A methionine on a helix near the C-terminus marked the middle of the site on this target, a hemerythrin family protein from Clostridia.

Target sequence: MKALFTPSLLTGDEMIDTHHKELFKRANDLFESIENKESAEKVQETLGFLADYTTYHFSEEEKLMEEVQYPKTEDHKKMHAALVEDVKNLALKLAAEGPTKDFEDQVNQKVVEWLYTHIKVNDQELAEYKNVRSQMDNLQ

Starting binder, a 66-residue minibinder: PDLAAMTIPELLEYLAYVFTLEDPDERDMSLASVLDQLQIVAMIKMGGGTAEEIEALRERMRRRNQ

That methionine, Met136, formed a nonpolar strip with the target's Tyr129, Val132 and Leu139. Glu125, Glu128 and the Pro71–Lys72 loop lay at one end, Asp137 and Gln140 toward the other. The binder covered the strip with two helices, placing Ile8, Leu11, Leu12, Leu15 and Leu38 against Met136. None of these binders was made or assayed; all structures and binding effects were computed. Each design was built on, and compared with, the best so far, called the working design.

Arg27Gly + Val34Ile + Leu35Val was predicted to bind far worse, and the model could not place it reliably. All three positions lay on the binder's second helix. Arg27 had been salt-bridged to the target's Glu125 and Glu128, Leu35 had rested on Val132, and Val34 had only grazed the target. Glycine removed the charge, and glycine and β-branched residues tend to weaken helices, so several causes were plausible.

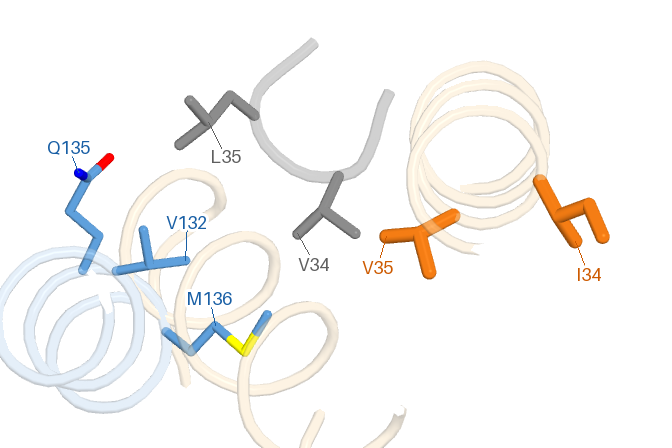
Binder Leu35Val and Val34Ile, laid onto the earlier pose near target Val132, Gln135 and Met136, with old side chains gray, new ones orange and target residues blue. These views use one predicted model apiece and draw its polar contacts as dashes; a bond that most other predictions lack is treated as absent in the text.

Arg27Lys + Ala42Tyr underperformed badly in silico, with no dependable binding mode. Lysine kept the positive charge facing the target's Glu125 and Glu128, but lacked arginine's broad guanidinium group for bridging them. Tyrosine put a large ring where a methyl group had met Leu139. Either could have been responsible.

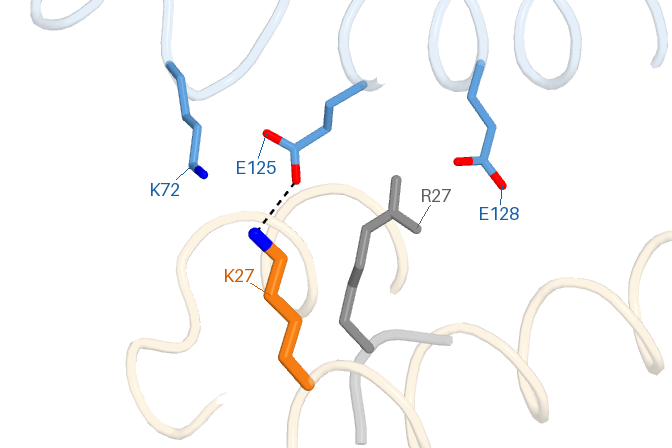
Binder Arg27Lys near target Lys72, Glu125 and Glu128.

With Ile8Val + Leu38Gln, predicted binding was much weaker and the complex uncertain. Ile8, on the first helix, had lain against the target's Met136 and Gln140, while Leu38 met Met136 from the second helix. Shortening one and making the other polar probably left the methionine less well covered.

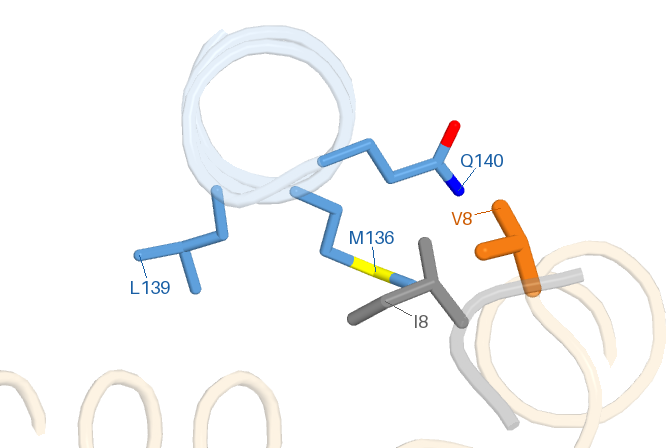
Binder Ile8Val near target Met136, Leu139 and Gln140.

Ala42Trp alone was predicted to be very harmful, leaving no trustworthy pose. Alanine had sat against the target's Leu139, and the likeliest reading was that an indole ring did not fit there. Similar crowding may have affected the earlier tyrosine.

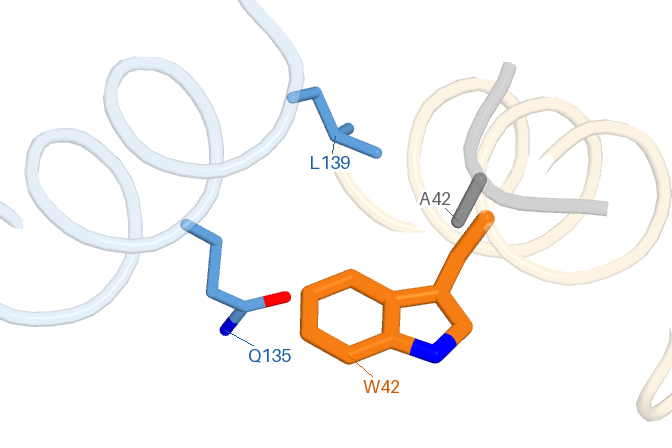
Binder Ala42Trp near target Gln135 and Leu139.

For Arg27Glu + Leu31Lys, the prediction was far weaker binding, without a settled pose. Position 27 now offered a negative charge to the target's Glu125 and Glu128, which would be expected to repel it. Leu31 had leaned on Glu128, and although a lysine there could in principle pair with that acid, it did not rescue the combination.

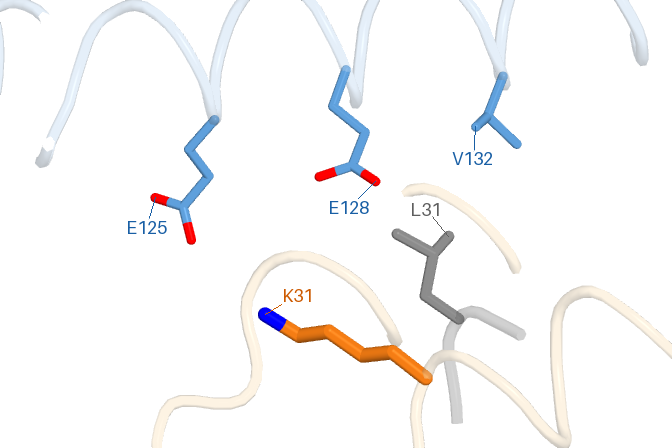
Binder Leu31Lys, laid onto the earlier pose near target Glu125, Glu128 and Val132.

Arg27Ile + Lys45Val fell far behind in silico and could not be positioned with confidence. The substitutions removed polar anchors from opposite ends of the second helix: Arg27's pairing with the target's glutamates, and Lys45's hydrogen bond to the Leu139 backbone. Neither hydrocarbon side chain could supply such bonds.

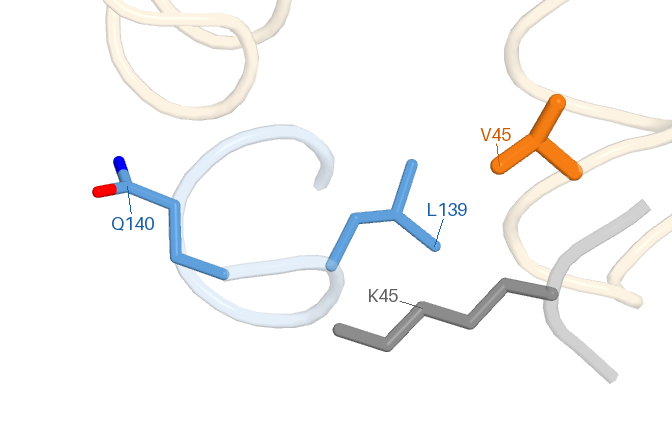
Binder Lys45Val, laid onto the earlier pose near target Leu139 and Gln140.

Ala16Asp + Val41Arg + Met46Gln was predicted to bind better and became the working design. Ala16, on the first helix, had hardly reached the target's Pro71 and Tyr129; aspartate lay against both and hydrogen-bonded to Tyr129. Arg41 kept valine's contact with Leu139, while Gln46 made no lasting contact where methionine had only brushed it. Elsewhere, Ile8 gained Leu139, Ala42 lost it, and Leu15 lost Arg133. The new hydrogen bond was a possible explanation, but no substitution was tested separately.

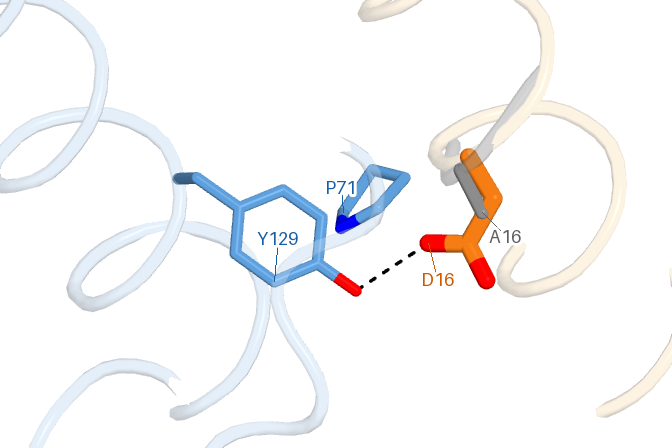
Binder Ala16Asp near target Pro71 and Tyr129.

Leu12Phe + Asp16Asn + Phe19Leu was predicted to be strongly harmful, and no reliable complex emerged. Phe19 had spread over the target's Glu125, Glu128 and Tyr129, with a backbone hydrogen bond to Lys72, and leucine offered less surface to that patch. Phenylalanine added bulk where Leu12 had met Arg133 and Met136, and asparagine removed the charge beside Tyr129. Their shares in the loss could not be separated.

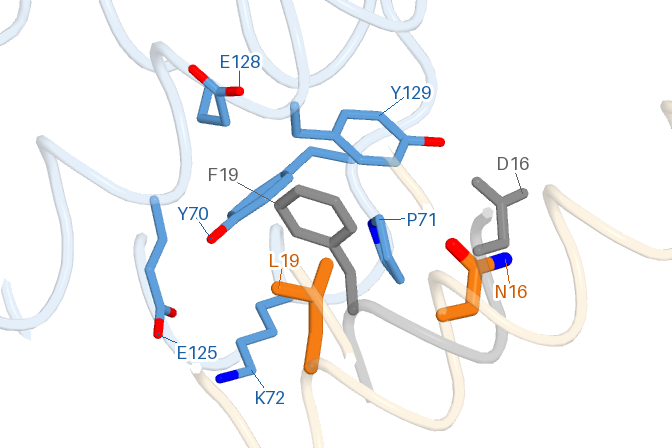
Binder Phe19Leu and Asp16Asn near target Tyr70, Pro71, Lys72, Glu125, Glu128 and Tyr129.

Leu38Gln, this time alone, was predicted to bind worse. Leucine had covered the target's Met136 and Leu139. Glutamine lay along Gln135 and Met136 and hydrogen-bonded to the Val132 backbone, but gave up Leu139. Although Lys45 picked up packing on Leu139, Ile8 lost it, Leu15 lost Met136, and Arg27 lost its salt bridge to Glu128. A new hydrogen bond apparently did not repay the cost of putting an amide in this nonpolar cluster.

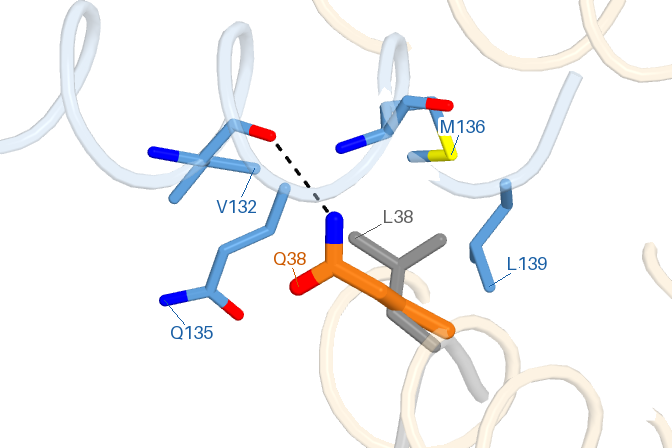
Binder Leu38Gln near target Val132, Gln135, Met136 and Leu139.

Predicted binding dropped sharply with Leu35Ile + Leu38Tyr + Lys45Glu, and the pose became unreliable. Isoleucine changed the shape presented to the target's Val132, and tyrosine may have been too large for the space by Met136 and Leu139. Glutamate could not donate the hydrogen bond that Lys45 had made to the Leu139 backbone.

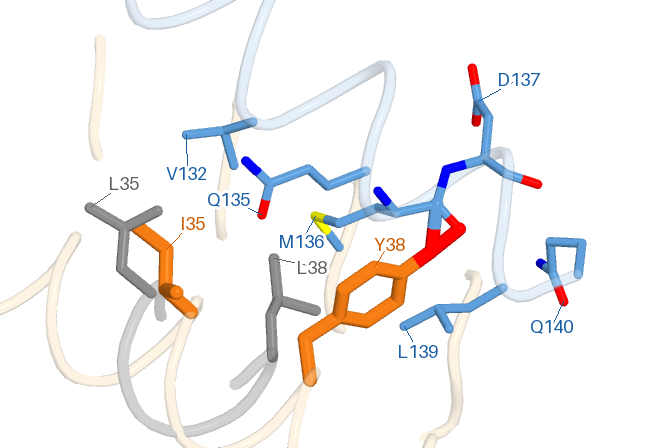
Binder Leu38Tyr and Leu35Ile near target Val132, Gln135, Met136, Asp137, Leu139 and Gln140.

Thr20Leu outperformed the working design in silico and was carried forward. Threonine, late in the first helix, had only skimmed the target's Pro71 and Lys72, whereas leucine settled onto Pro71. A proline ring offers a nonpolar face, so the longer hydrocarbon side chain probably buried more surface at this edge of the site. Leucine's greater preference for helices may also have helped.

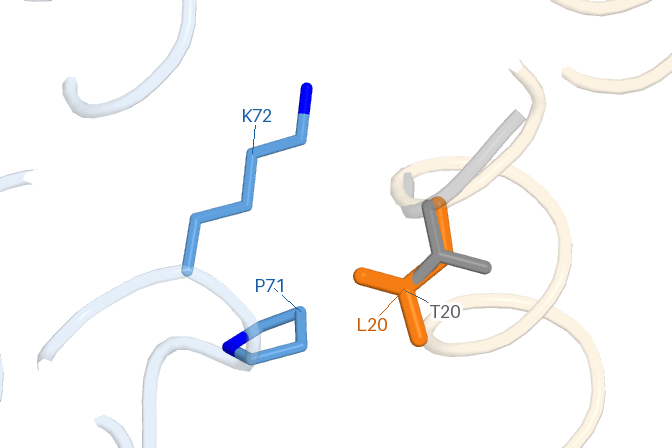
Binder Thr20Leu near target Pro71 and Lys72.

Ile8Thr + Leu35Phe + Leu38Met was predicted to bind much worse. Thr8 kept the target's Gln140 but lost Met136. Phe35 stayed on Val132, Met38 added Val132 and Gln135 to leucine's partners, and Lys45 gained a hydrogen bond to the Gln140 backbone. Broader contact was therefore no guarantee of a better fit. The lost cover on Met136 may have mattered, though the contacts did not fully explain so large a drop.

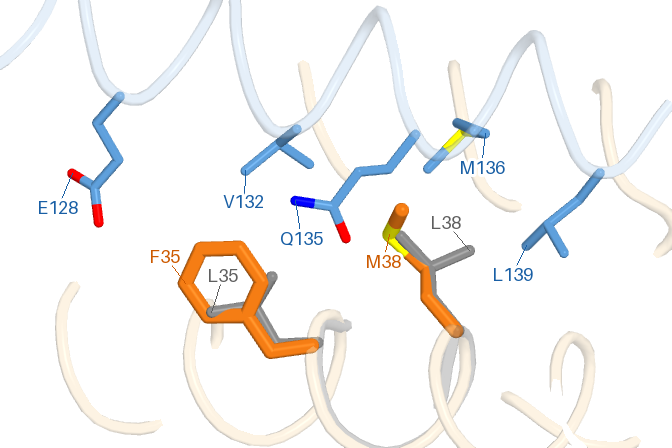
Binder Leu38Met and Leu35Phe near target Glu128, Val132, Gln135, Met136 and Leu139.

Leu11Ile + Leu35Val + Leu38Met underperformed by a wide margin in silico. Ile11 still met the target's Met136, and Met38 lay across Gln135, Met136 and Leu139, but the shorter Val35 scarcely reached Val132. Leu31 came into contact with Val132, while Leu15 lost Met136 and Arg41 lost Leu139. Seemingly conservative swaps had together rearranged the packing, suggesting that the strip was sensitive to shape as well as hydrophobicity.

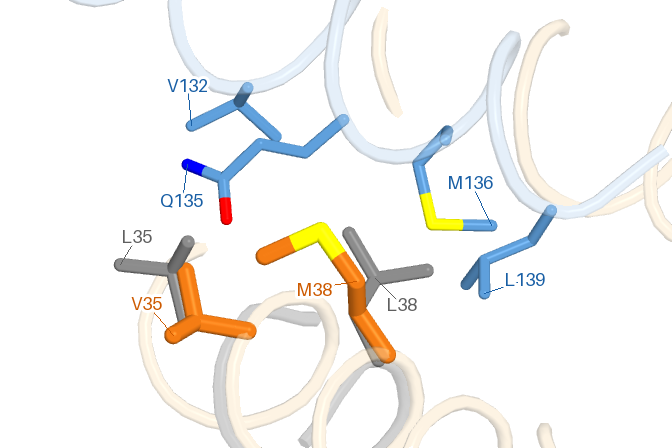
Binder Leu38Met and Leu35Val near target Val132, Gln135, Met136 and Leu139.

Leu12Lys + Asp16Ala was predicted to be helpful and became the working design. Lys12 kept leucine's packing on the target's Arg133 and Met136, and added a salt bridge to Asp137 and a hydrogen bond to Gln140, despite the like charge of Arg133 nearby. Lysine seemed to suit this boundary, with a hydrocarbon stem for the strip and a charged tip for its polar rim. Leu15 also regained Arg133. Ala16, the starting residue again, touched Pro71 but lost Tyr129, so aspartate's hydrogen bond was dispensable in this combination.

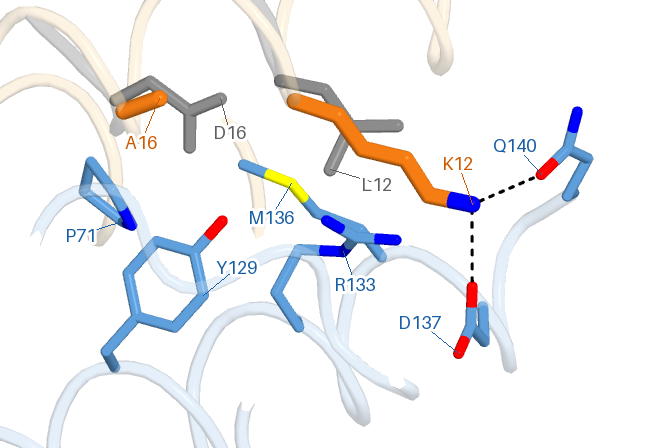
Binder Leu12Lys and Asp16Ala near target Pro71, Tyr129, Arg133, Met136, Asp137 and Gln140.

Pro9Met was predicted to be harmless but no real improvement, and was not kept. Proline, near the start of the first helix, had made only glancing contact with the target's Gln140, and methionine found no consistent partner. The position appeared to lie outside the main interface.

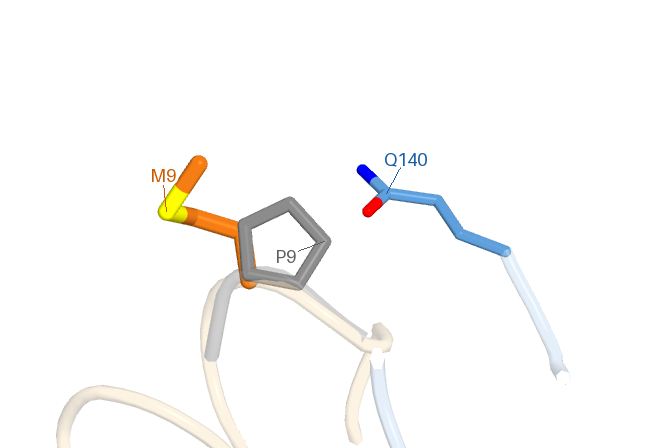
Binder Pro9Met near target Gln140.

With Ile8Tyr + Leu15Glu, predicted binding was far weaker and the binder's placement uncertain. Leu15 had occupied the centre of the interface, among the target's Tyr129, Val132, Arg133 and Met136. Burying a carboxylate there would probably be costly, even with Arg133 close by. Tyrosine may also have crowded Ile8's place beside Met136 and Gln140.

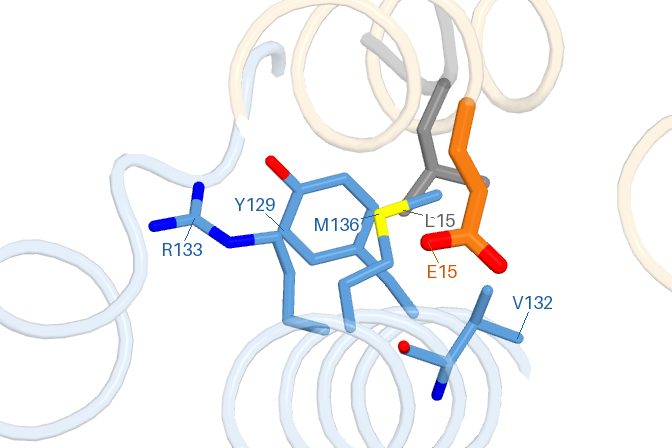
Binder Leu15Glu, laid onto the earlier pose near target Tyr129, Val132, Arg133 and Met136.

Ile8Asn + Phe19Lys + Lys45Ser was predicted to be severely harmful and yielded no convincing pose. Asparagine put a polar group beside the target's Met136, and serine was probably too short for Lys45's hydrogen bond, by then made to the Asn138 backbone. Lysine at 19 might have complemented Glu125 and Glu128, but it removed the ring that had rested on them and on Tyr129.

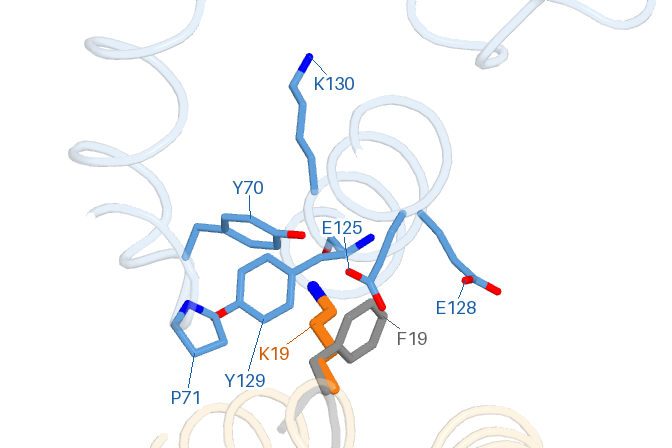
Binder Phe19Lys, laid onto the earlier pose near target Tyr70, Pro71, Glu125, Glu128, Tyr129 and Lys130.

Lys12Ser + Ala16Phe was predicted to bind worse. Serine lost the bonds to the target's Asp137 and Gln140 and only just reached Arg133 and Met136. Phe16 met Pro71, as alanine had, while Leu20 lost a contact it had acquired with Lys72. The result was consistent with a useful role for Lys12, although the added bulk at 16 may have contributed.

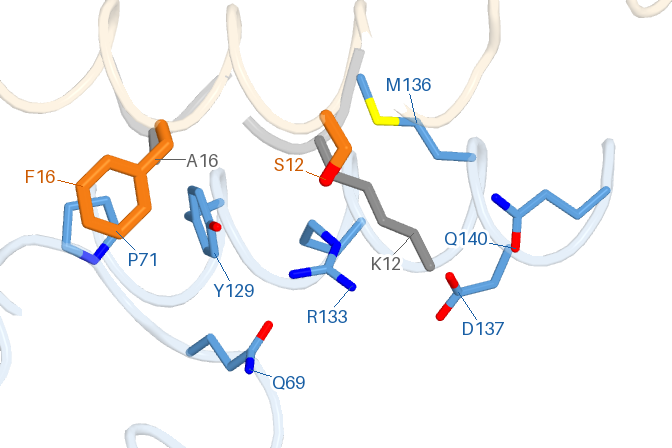
Binder Lys12Ser and Ala16Phe near target Gln69, Pro71, Tyr129, Arg133, Met136, Asp137 and Gln140.

The best design overall carried Leu12Lys + Thr20Leu + Val41Arg + Met46Gln, with position 16 back at alanine. It was predicted to bind far better than the starting binder, through a confidently modelled interface.

Final sequence: PDLAAMTIPELKEYLAYVFLLEDPDERDMSLASVLDQLQIRAMIKQGGGTAEEIEALRERMRRRNQ

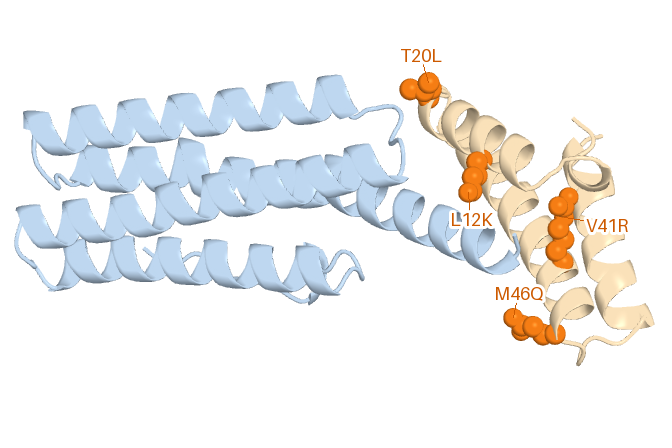
The final complex, with the target pale blue, the binder pale orange and side chains differing from the start as orange spheres.

The predictions favored a closely fitted aliphatic core: binder Ile8, Leu11, Leu15, Leu35 and Leu38 over the target's Val132, Met136 and Leu139. At the acidic end, they favored keeping Phe19 against Tyr129 and the glutamates, with Arg27 paired to Glu125 and Glu128 and Leu31 alongside. Every design that replaced Phe19 or Arg27 fared far worse in silico, though always with other substitutions present.

The predicted gains came at the rim. Leucine at 20, against the target's Pro71, was the one benefit shown in isolation. Lysine at 12, reaching past Met136 to Asp137 and Gln140, was supported only by paired substitutions, and Arg41 and Gln46 only as part of a group. The favored designs also kept a long hydrogen-bond donor at 45, facing the target's C-terminal backbone.

The clearest things to avoid were a bulky ring at 42 and a polar amide at 38. Combined substitutions also argued against a charge at 15, an acid at 27, and shortening or reshaping the core side chains.